# Mutating a minibinder against a bacterial MPN domain-containing protein

An arginine stood out at this site on the target, a bacterial MPN domain-containing protein. Its side chain, a hydrocarbon stem with a positively charged tip, touched both the first and third helices of a 65-residue minibinder.

Target sequence: MTRPDDVHNLLQAVLAQESRIDQDKEYFWVLLLDNRQCIKVLDLVTLGLVNQSLVHPREVFTRAIAHRCSSIIIAHNHPSGIVRPSDEDIRVTERLQSAGEIIDIKVIDHIITTTRDYYSFKQEGLL

Starting binder sequence: SNDTPEEEYYEFVRMGRDLKALLEENGIKIKNISEKAYLDLAKERGYDPDLAKAMYDLLKAKASQ

Structure prediction before any mutation:
Amino acid sequence: MTRPDDVHNLLQAVLAQESRIDQDKEYFWVLLLDNRQCIKVLDLVTLGLVNQSLVHPREVFTRAIAHRCSSIIIAHNHPSGIVRPSDEDIRVTERLQSAGEIIDIKVIDHIITTTRDYYSFKQEGLL
Amino acid sequence: SNDTPEEEYYEFVRMGRDLKALLEENGIKIKNISEKAYLDLAKERGYDPDLAKAMYDLLKAKASQ
């Protein structure tokens, strides 16, 4: 079972492989989980300065279905170092959660990661 | 169309929820509805046919698992 700090540590290791310029960009990932809620696939959905419109539920859930996943974790980084979600982060979470309910693929958590810390929507009661 | 990507996300979820409720109210399981019937229902309710096809394909694929 994947915990929030597991996601944080994985994503920071992934970001550490990027150039310093690319480490200052916002990445949005989907973690496709197996039926024991262990990470099966780490999928990069968007790179760079992207608005909510580039995280489309169709693409997220198409990949999850292709891998026979019944649950996912979504995640992104804040280059600012501030883990608090924006209003836009909250809205994308609600839309993906709602789409997941329709399709029977649960959004387990949304993790915001920085070099120092992370924020879990589930731990904070927003999921 | 003039839809922004955010408007497309909103319609996608709203349509999916709406059509799922209609199918449930009528005792119709997604595995038993044809693409044409689903798309006709979406069109009747004023939804974008490309979004309806995307939702149908996802629901059908999930149901076949």
């Amino acid at each position: 079972m994947t915990r929030p700090d597991d996601v944080h540590n994985l994503l920071q290791a992934v970001l550490a492989q990027e150039s310093r310029i690319d480490q200052d960009k916002e990445y949005f990932w989907v973690l496709l989980l197996d039926n024991r809620q262990c990470i099966k696939v780490l999928d990069l959905v968007t790179l760079g300065l992207v608005n909510q419109s580039l995280v489309h539920p169709r693409e997220v859930f198409t990949r999850a279905i292709a891998h026979r996943c019944s649950s996912i974790i979504i995640a992104h980084n804040h280059p600012s170092g501030i883990v608090r979600p924006s209003d836009e982060d909250i809205r994308v979470t609600e839309r993906l959660q709602s789409a997941g309910e329709i399709i029977d693929i649960k959004v387990i958590d949304h993790i915001i990661t920085t070099t120092r810390d992370y924020y879990s929507f589930k731990q904070e009661g927003l999921l | 169309s003039n839809d922004t990507p955010e408007e497309e996300y909103y319609e996608f979820v709203r349509m999916g929820r709406d059509l799922k409720a209609l199918l449930e109210e009528n005792g119709i399981k997604i595995k038993n509805i044809s693409e044409k019937a689903y798309l006709d229902l979406a069109k009747e309710r004023g939804y974008d046919p490309d979004l309806a096809k995307a939702m149908y394909d996802l629901l059908k694929a999930k149901a076949s698992q």

All structures and binding outcomes here were predicted by computer, not measured. Each mutant was built on, and compared with, the best design so far, called the incumbent.

## Y9D

Tyr9, on binder helix 1, hydrogen-bonded to the target backbone at Ser53, Leu54 and Val55, and also lay against His56, Pro57 and Arg95. In the Y9D mutant, predicted binding was far stronger than in the starting design.

Asp9 still touched the target's His56 and Pro57, and added a hydrogen bond to His56 and a salt bridge to Arg58, the arginine met above. Charge pairing probably outweighed the lost backbone bonds. Y9D was carried forward.

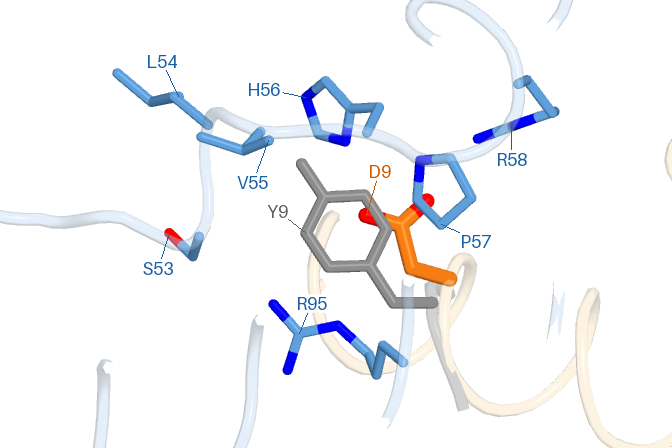
Y9D, with the old side chain gray, the new one orange, and target residues including His56, Pro57 and Arg58 blue. These views use one predicted model apiece and draw its polar contacts as dashes; only those that persist from model to model count as bonds in the text.

## K20H

Lys20, on binder helix 1, hydrogen-bonded to the target backbone at Glu101 and Ile102 and rested on Ile102. With K20H, predicted affinity went sharply down.

His20 only grazed Ile102. Shorter and usually neutral, histidine likely could not replace lysine's long reach to the backbone oxygens. Lys20 stayed.

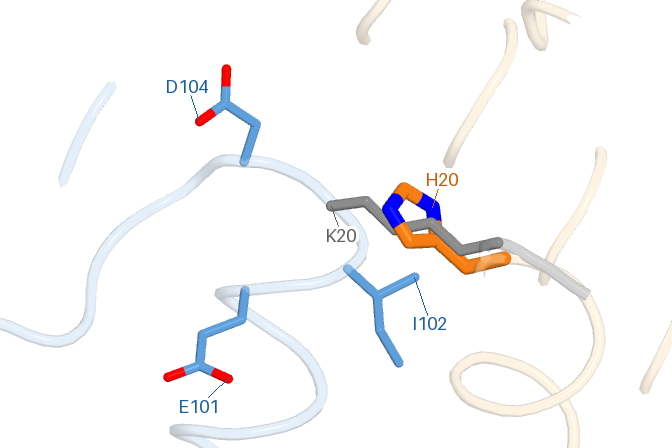
K20H beside the target's Glu101, Ile102 and Asp104.

## K20T and A61F

This mutant replaced the same lysine along with Ala61, on binder helix 3, which just brushed the target's Ile65. In the modelled complex, it bound far less favorably than the incumbent.

No reliable pose emerged, and the pair was dropped. Shortening residue 20 may again have cost the backbone bonds, but the added bulk of Phe61 could also have contributed.

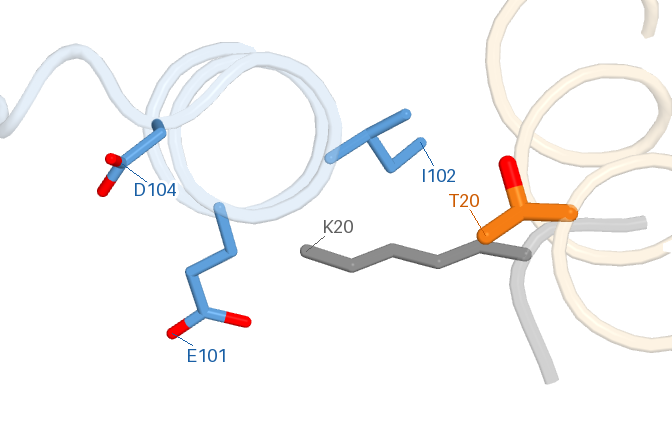
K20T with the target's Glu101, Ile102 and Asp104.

## F12Y and M55Y

Phe12, on binder helix 1, lay against the target's Pro57 and Arg58, while Met55, on helix 3, touched the target's Ile102. F12Y with M55Y made a far worse predicted binder.

Its placement on the target was uncertain. Either tyrosine might have forced a hydroxyl into a snug nonpolar contact, though neither was tested alone. Neither was kept.

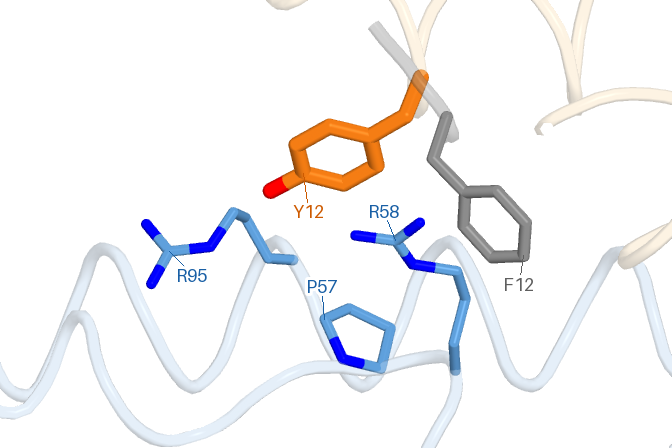
F12Y laid onto the incumbent's pose, with the target's Pro57, Arg58 and Arg95.

## V13I

In the incumbent, Val13 on helix 1 touched only the target's Ser98. When it came to V13I, predicted binding got better.

Ile13 reached the target's Arg95, Ser98, Ala99 and Ile102. One extra carbon apparently filled the space against that helix, although the binder's Phe12 lost contact with Pro57, and its Lys62 with Ile103. This mutant became the incumbent.

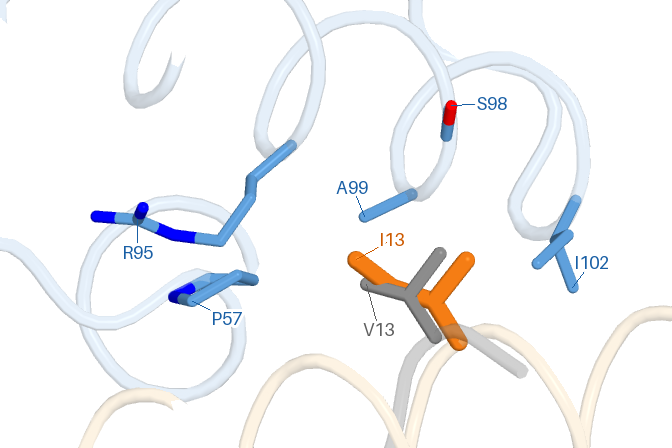
V13I among the target's Arg95, Ser98, Ala99 and Ile102.

## L59F

Leu59, on binder helix 3, sat against the target's Ile102 and Ile103. In the L59F mutant, the predicted association was far weaker than in the incumbent.

Phe59 touched the same two isoleucines, and the binder's Lys20 and Lys62 even gained contacts, so the contacts did not explain the loss. A rigid ring may simply have fitted less well. Leucine was retained.

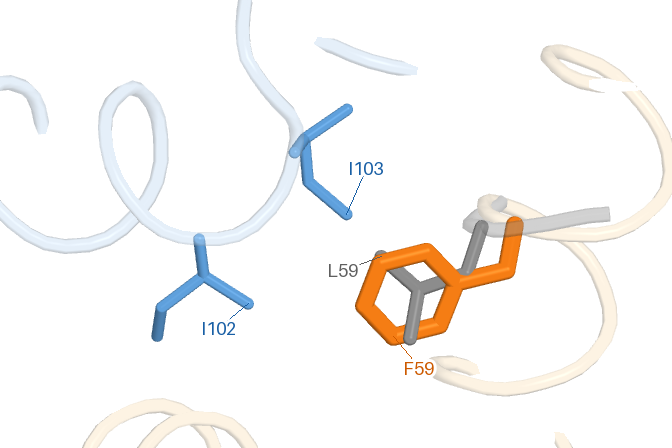
L59F next to the target's Ile102 and Ile103.

## L58Q

The binder's Leu58, also on helix 3, nestled against the target's Thr62, Ile65 and Ile103. Modelled with the target, L58Q bound far less favorably than the incumbent.

There was no trustworthy pose to inspect. A polar amide on this largely nonpolar patch would plausibly give up water for little in return. The mutation was discarded.

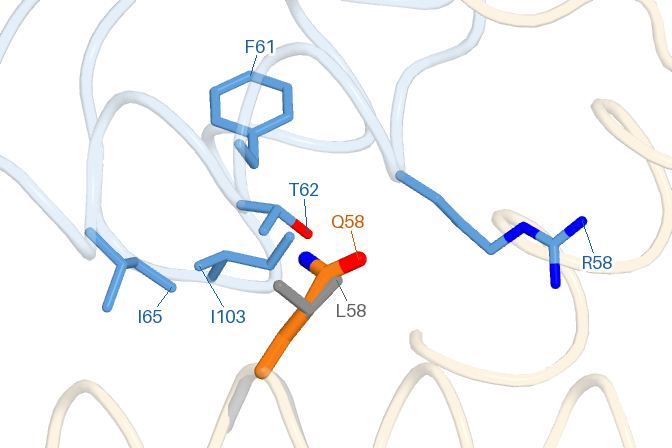
L58Q laid onto the incumbent's pose, with the target's Phe61, Thr62, Ile65 and Ile103.

## F12D

At this stage the binder's Phe12 leaned only on the target's Arg58. With F12D, computed affinity fell steeply.

Asp12 formed a salt bridge with the target's Arg95, and the pose shifted. Despite other new contacts, the binder's Asp9 lost its hydrogen bond to His56 and its packing against Pro57, and its Lys20 lost the bond to Glu101. The ring had probably helped seat helix 1, and it stayed.

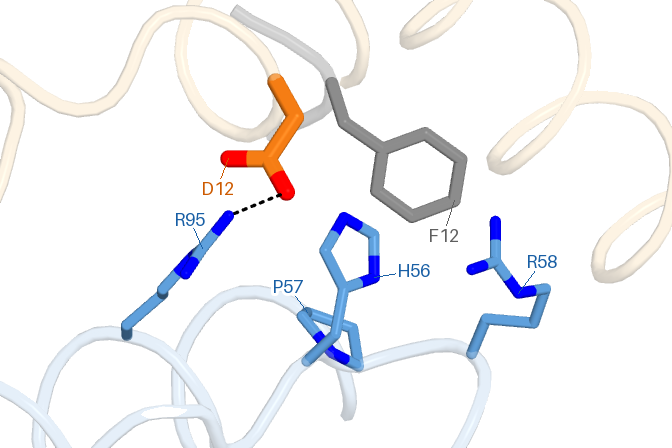
F12D with the target's His56, Pro57, Arg58 and Arg95.

## Y10D and A54D

Tyr10, on binder helix 1, touched the target's Arg95, and Ala54, on helix 3, touched the target's Arg58. Together, Y10D and A54D gave a better predicted binder.

Each aspartate formed a salt bridge with its neighboring arginine, while the binder's Ile13 lost contact with Ala99. Complementary charge was the likely benefit, though neither mutation could be credited separately. Both were carried forward.

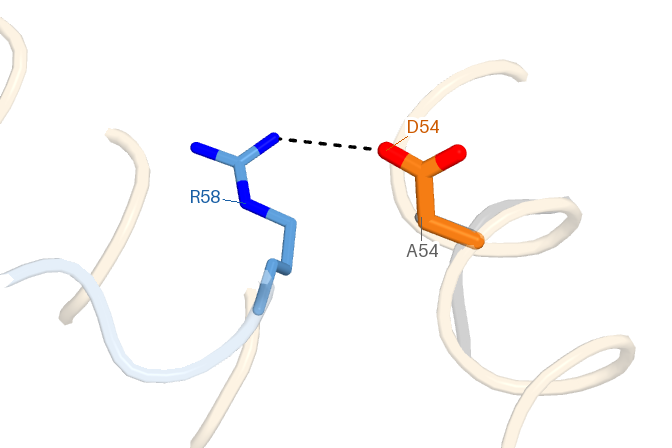
A54D beside the target's Arg58.

## L58I

In the new incumbent, Leu58 contacted the target's Thr62 and Ile65. As for L58I, predicted binding stayed about where it was.

Ile58 kept Ile65 and traded Thr62 for Ile103, while the binder's Leu59 lost Ile102. Set beside L58Q, this suggested that nonpolar character mattered more here than exact branching. The incumbent was unchanged.

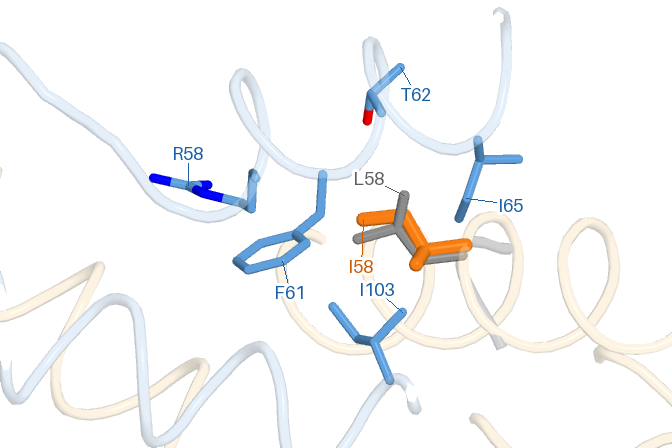
L58I among the target's Phe61, Thr62, Ile65 and Ile103.

## I13E

The binder's Ile13 now rested only on the target's Arg95. In the I13E mutant, the computed interaction was far weaker than in the incumbent.

Glu13 touched the target's Arg95 and Ser98 but made no salt bridge. It probably left an unpaired charge where valine and isoleucine had offered nonpolar packing. A nearby arginine was thus no guarantee that an acid would help, and Ile13 remained.

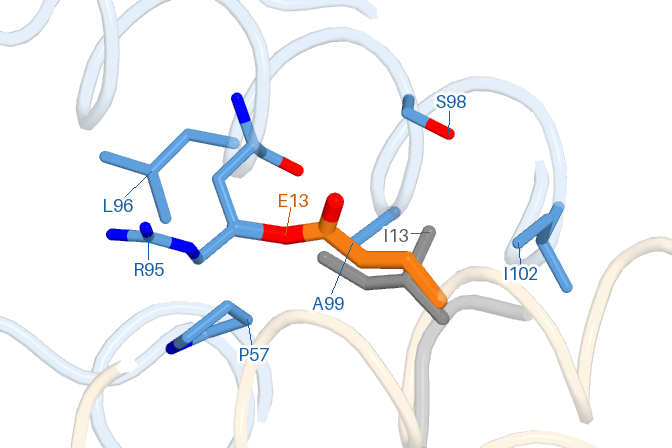
I13E with the target's Arg95, Ser98, Ala99 and Ile102.

## D9W

The binder's Asp9 engaged the target's His56, Pro57 and Arg58. In the modelled complex, D9W bound less favorably than the incumbent.

Trp9 lay against the target's Pro57, Arg95 and Leu96, without aspartate's hydrogen bond or salt bridge. Arg58 also lost its contacts with the binder's Glu8 and Phe12. As with tyrosine, aromatic bulk seemed a poor substitute for a small, paired acid. Asp9 was kept.

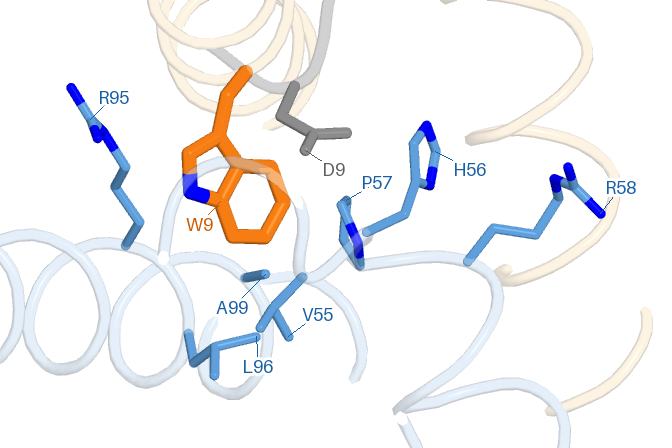
D9W among the target's His56, Pro57, Arg58, Arg95 and Leu96.

## E8N

Glu8, on binder helix 1, formed a salt bridge with the target's Arg58. With E8N, predicted affinity was essentially flat.

Asn8 hardly reached the arginine. The bridge may have been dispensable because the binder's Asp9 and Asp54 already paired with that charge. The mutation was not adopted.

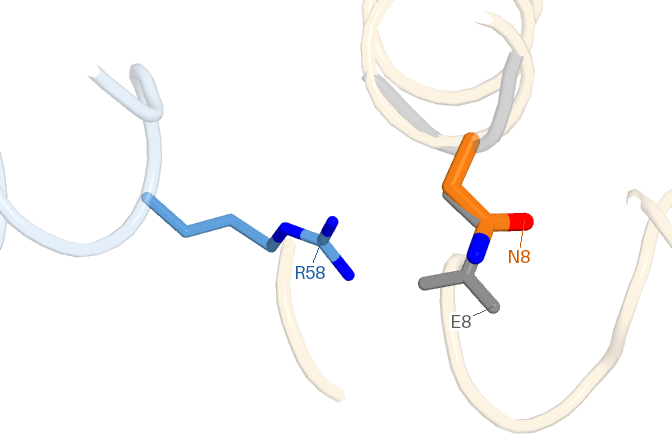
E8N beside the target's Arg58.

## R17M

Arg17, on binder helix 1, hydrogen-bonded to the target's Ser98 and lay along Ile102. R17M brought no clear change in predicted binding.

Met17 preserved the Ile102 contact without the hydrogen bond, suggesting that the bond added little. Elsewhere, the binder's Lys62 gained contact with the target's Ile103, and its Glu6 approached the target's like-charged Glu88, effects that may have offset each other. Arg17 stayed.

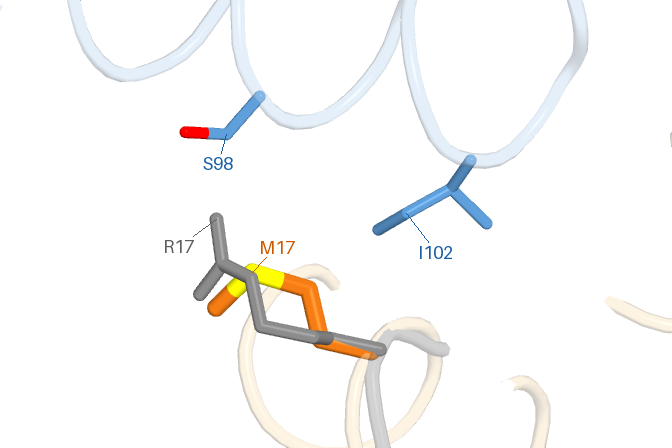
R17M with the target's Ser98 and Ile102.

## E6Q

Glu6, early in binder helix 1, touched the target's Ser53 and Arg95. In the case of E6Q, expected binding held roughly steady.

Gln6 made the same contacts. Glu6 had no salt bridge in this incumbent, so a neutral side chain of similar shape presumably served equally well. The incumbent stood.

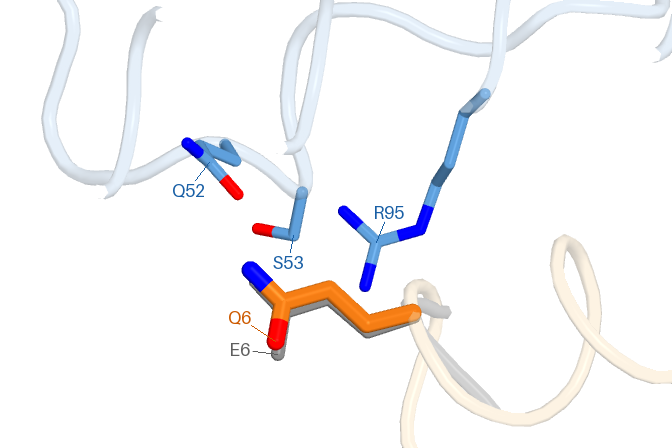
E6Q near the target's Gln52, Ser53 and Arg95.

## E6L and G16K

Here Glu6, with its contacts to the target's Ser53 and Arg95, changed together with Gly16, which sat further along helix 1 and skimmed the target's Ile102. In this double mutant, predicted binding was far weaker than in the incumbent.

The complex had no dependable pose. Lysine may have crowded a gap left by glycine, or leucine may have suited its polar neighbors poorly, but the effects could not be separated. Both mutations were set aside.

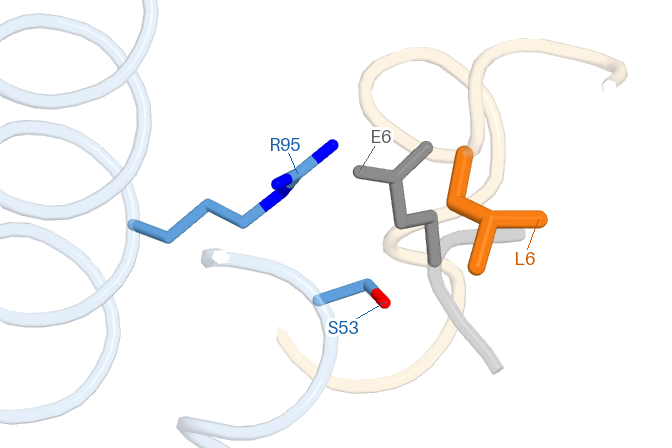
E6L laid onto the incumbent's pose, with the target's Ser53 and Arg95.

## The resulting design

The best design overall carried Y9D, Y10D, V13I and A54D. It was predicted to bind far better than the start, with a confidently modelled interface.

Final binder sequence: SNDTPEEEDDEFIRMGRDLKALLEENGIKIKNISEKAYLDLAKERGYDPDLAKDMYDLLKAKASQ

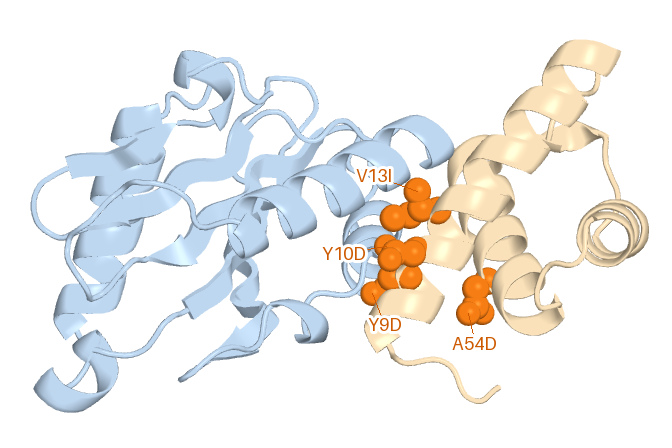
The whole final complex, with the target pale blue, the binder pale orange, and side chains that differ from the start as orange spheres.

## What this target wanted from a binder

The predictions favored short acids placed to pair with the target's Arg58 and Arg95. The binder's Asp9 was the clearest case, bridging to Arg58 while hydrogen-bonding to His56. Asp10 and Asp54 were supported only as a pair.

They also favored nonpolar packing alongside those charges: phenylalanine at binder position 12, isoleucine at 13, leucine or isoleucine at 58 against the target's Ile65, and leucine at 59 against its Ile102 and Ile103. Binder position 20 did best with lysine, which could reach the target backbone near Glu101. Positions 6, 8 and 17 tolerated glutamine, asparagine and methionine, respectively.

The predictions argued against aromatic rings at binder positions 9 and 59, acids at 12 and 13, glutamine at 58 and histidine at 20. The pairs K20T with A61F, F12Y with M55Y, and E6L with G16K were also disfavored. Overall, added negative charge helped predicted binding where it found an arginine partner and spared the nonpolar side chains that seemed to seat the two helices.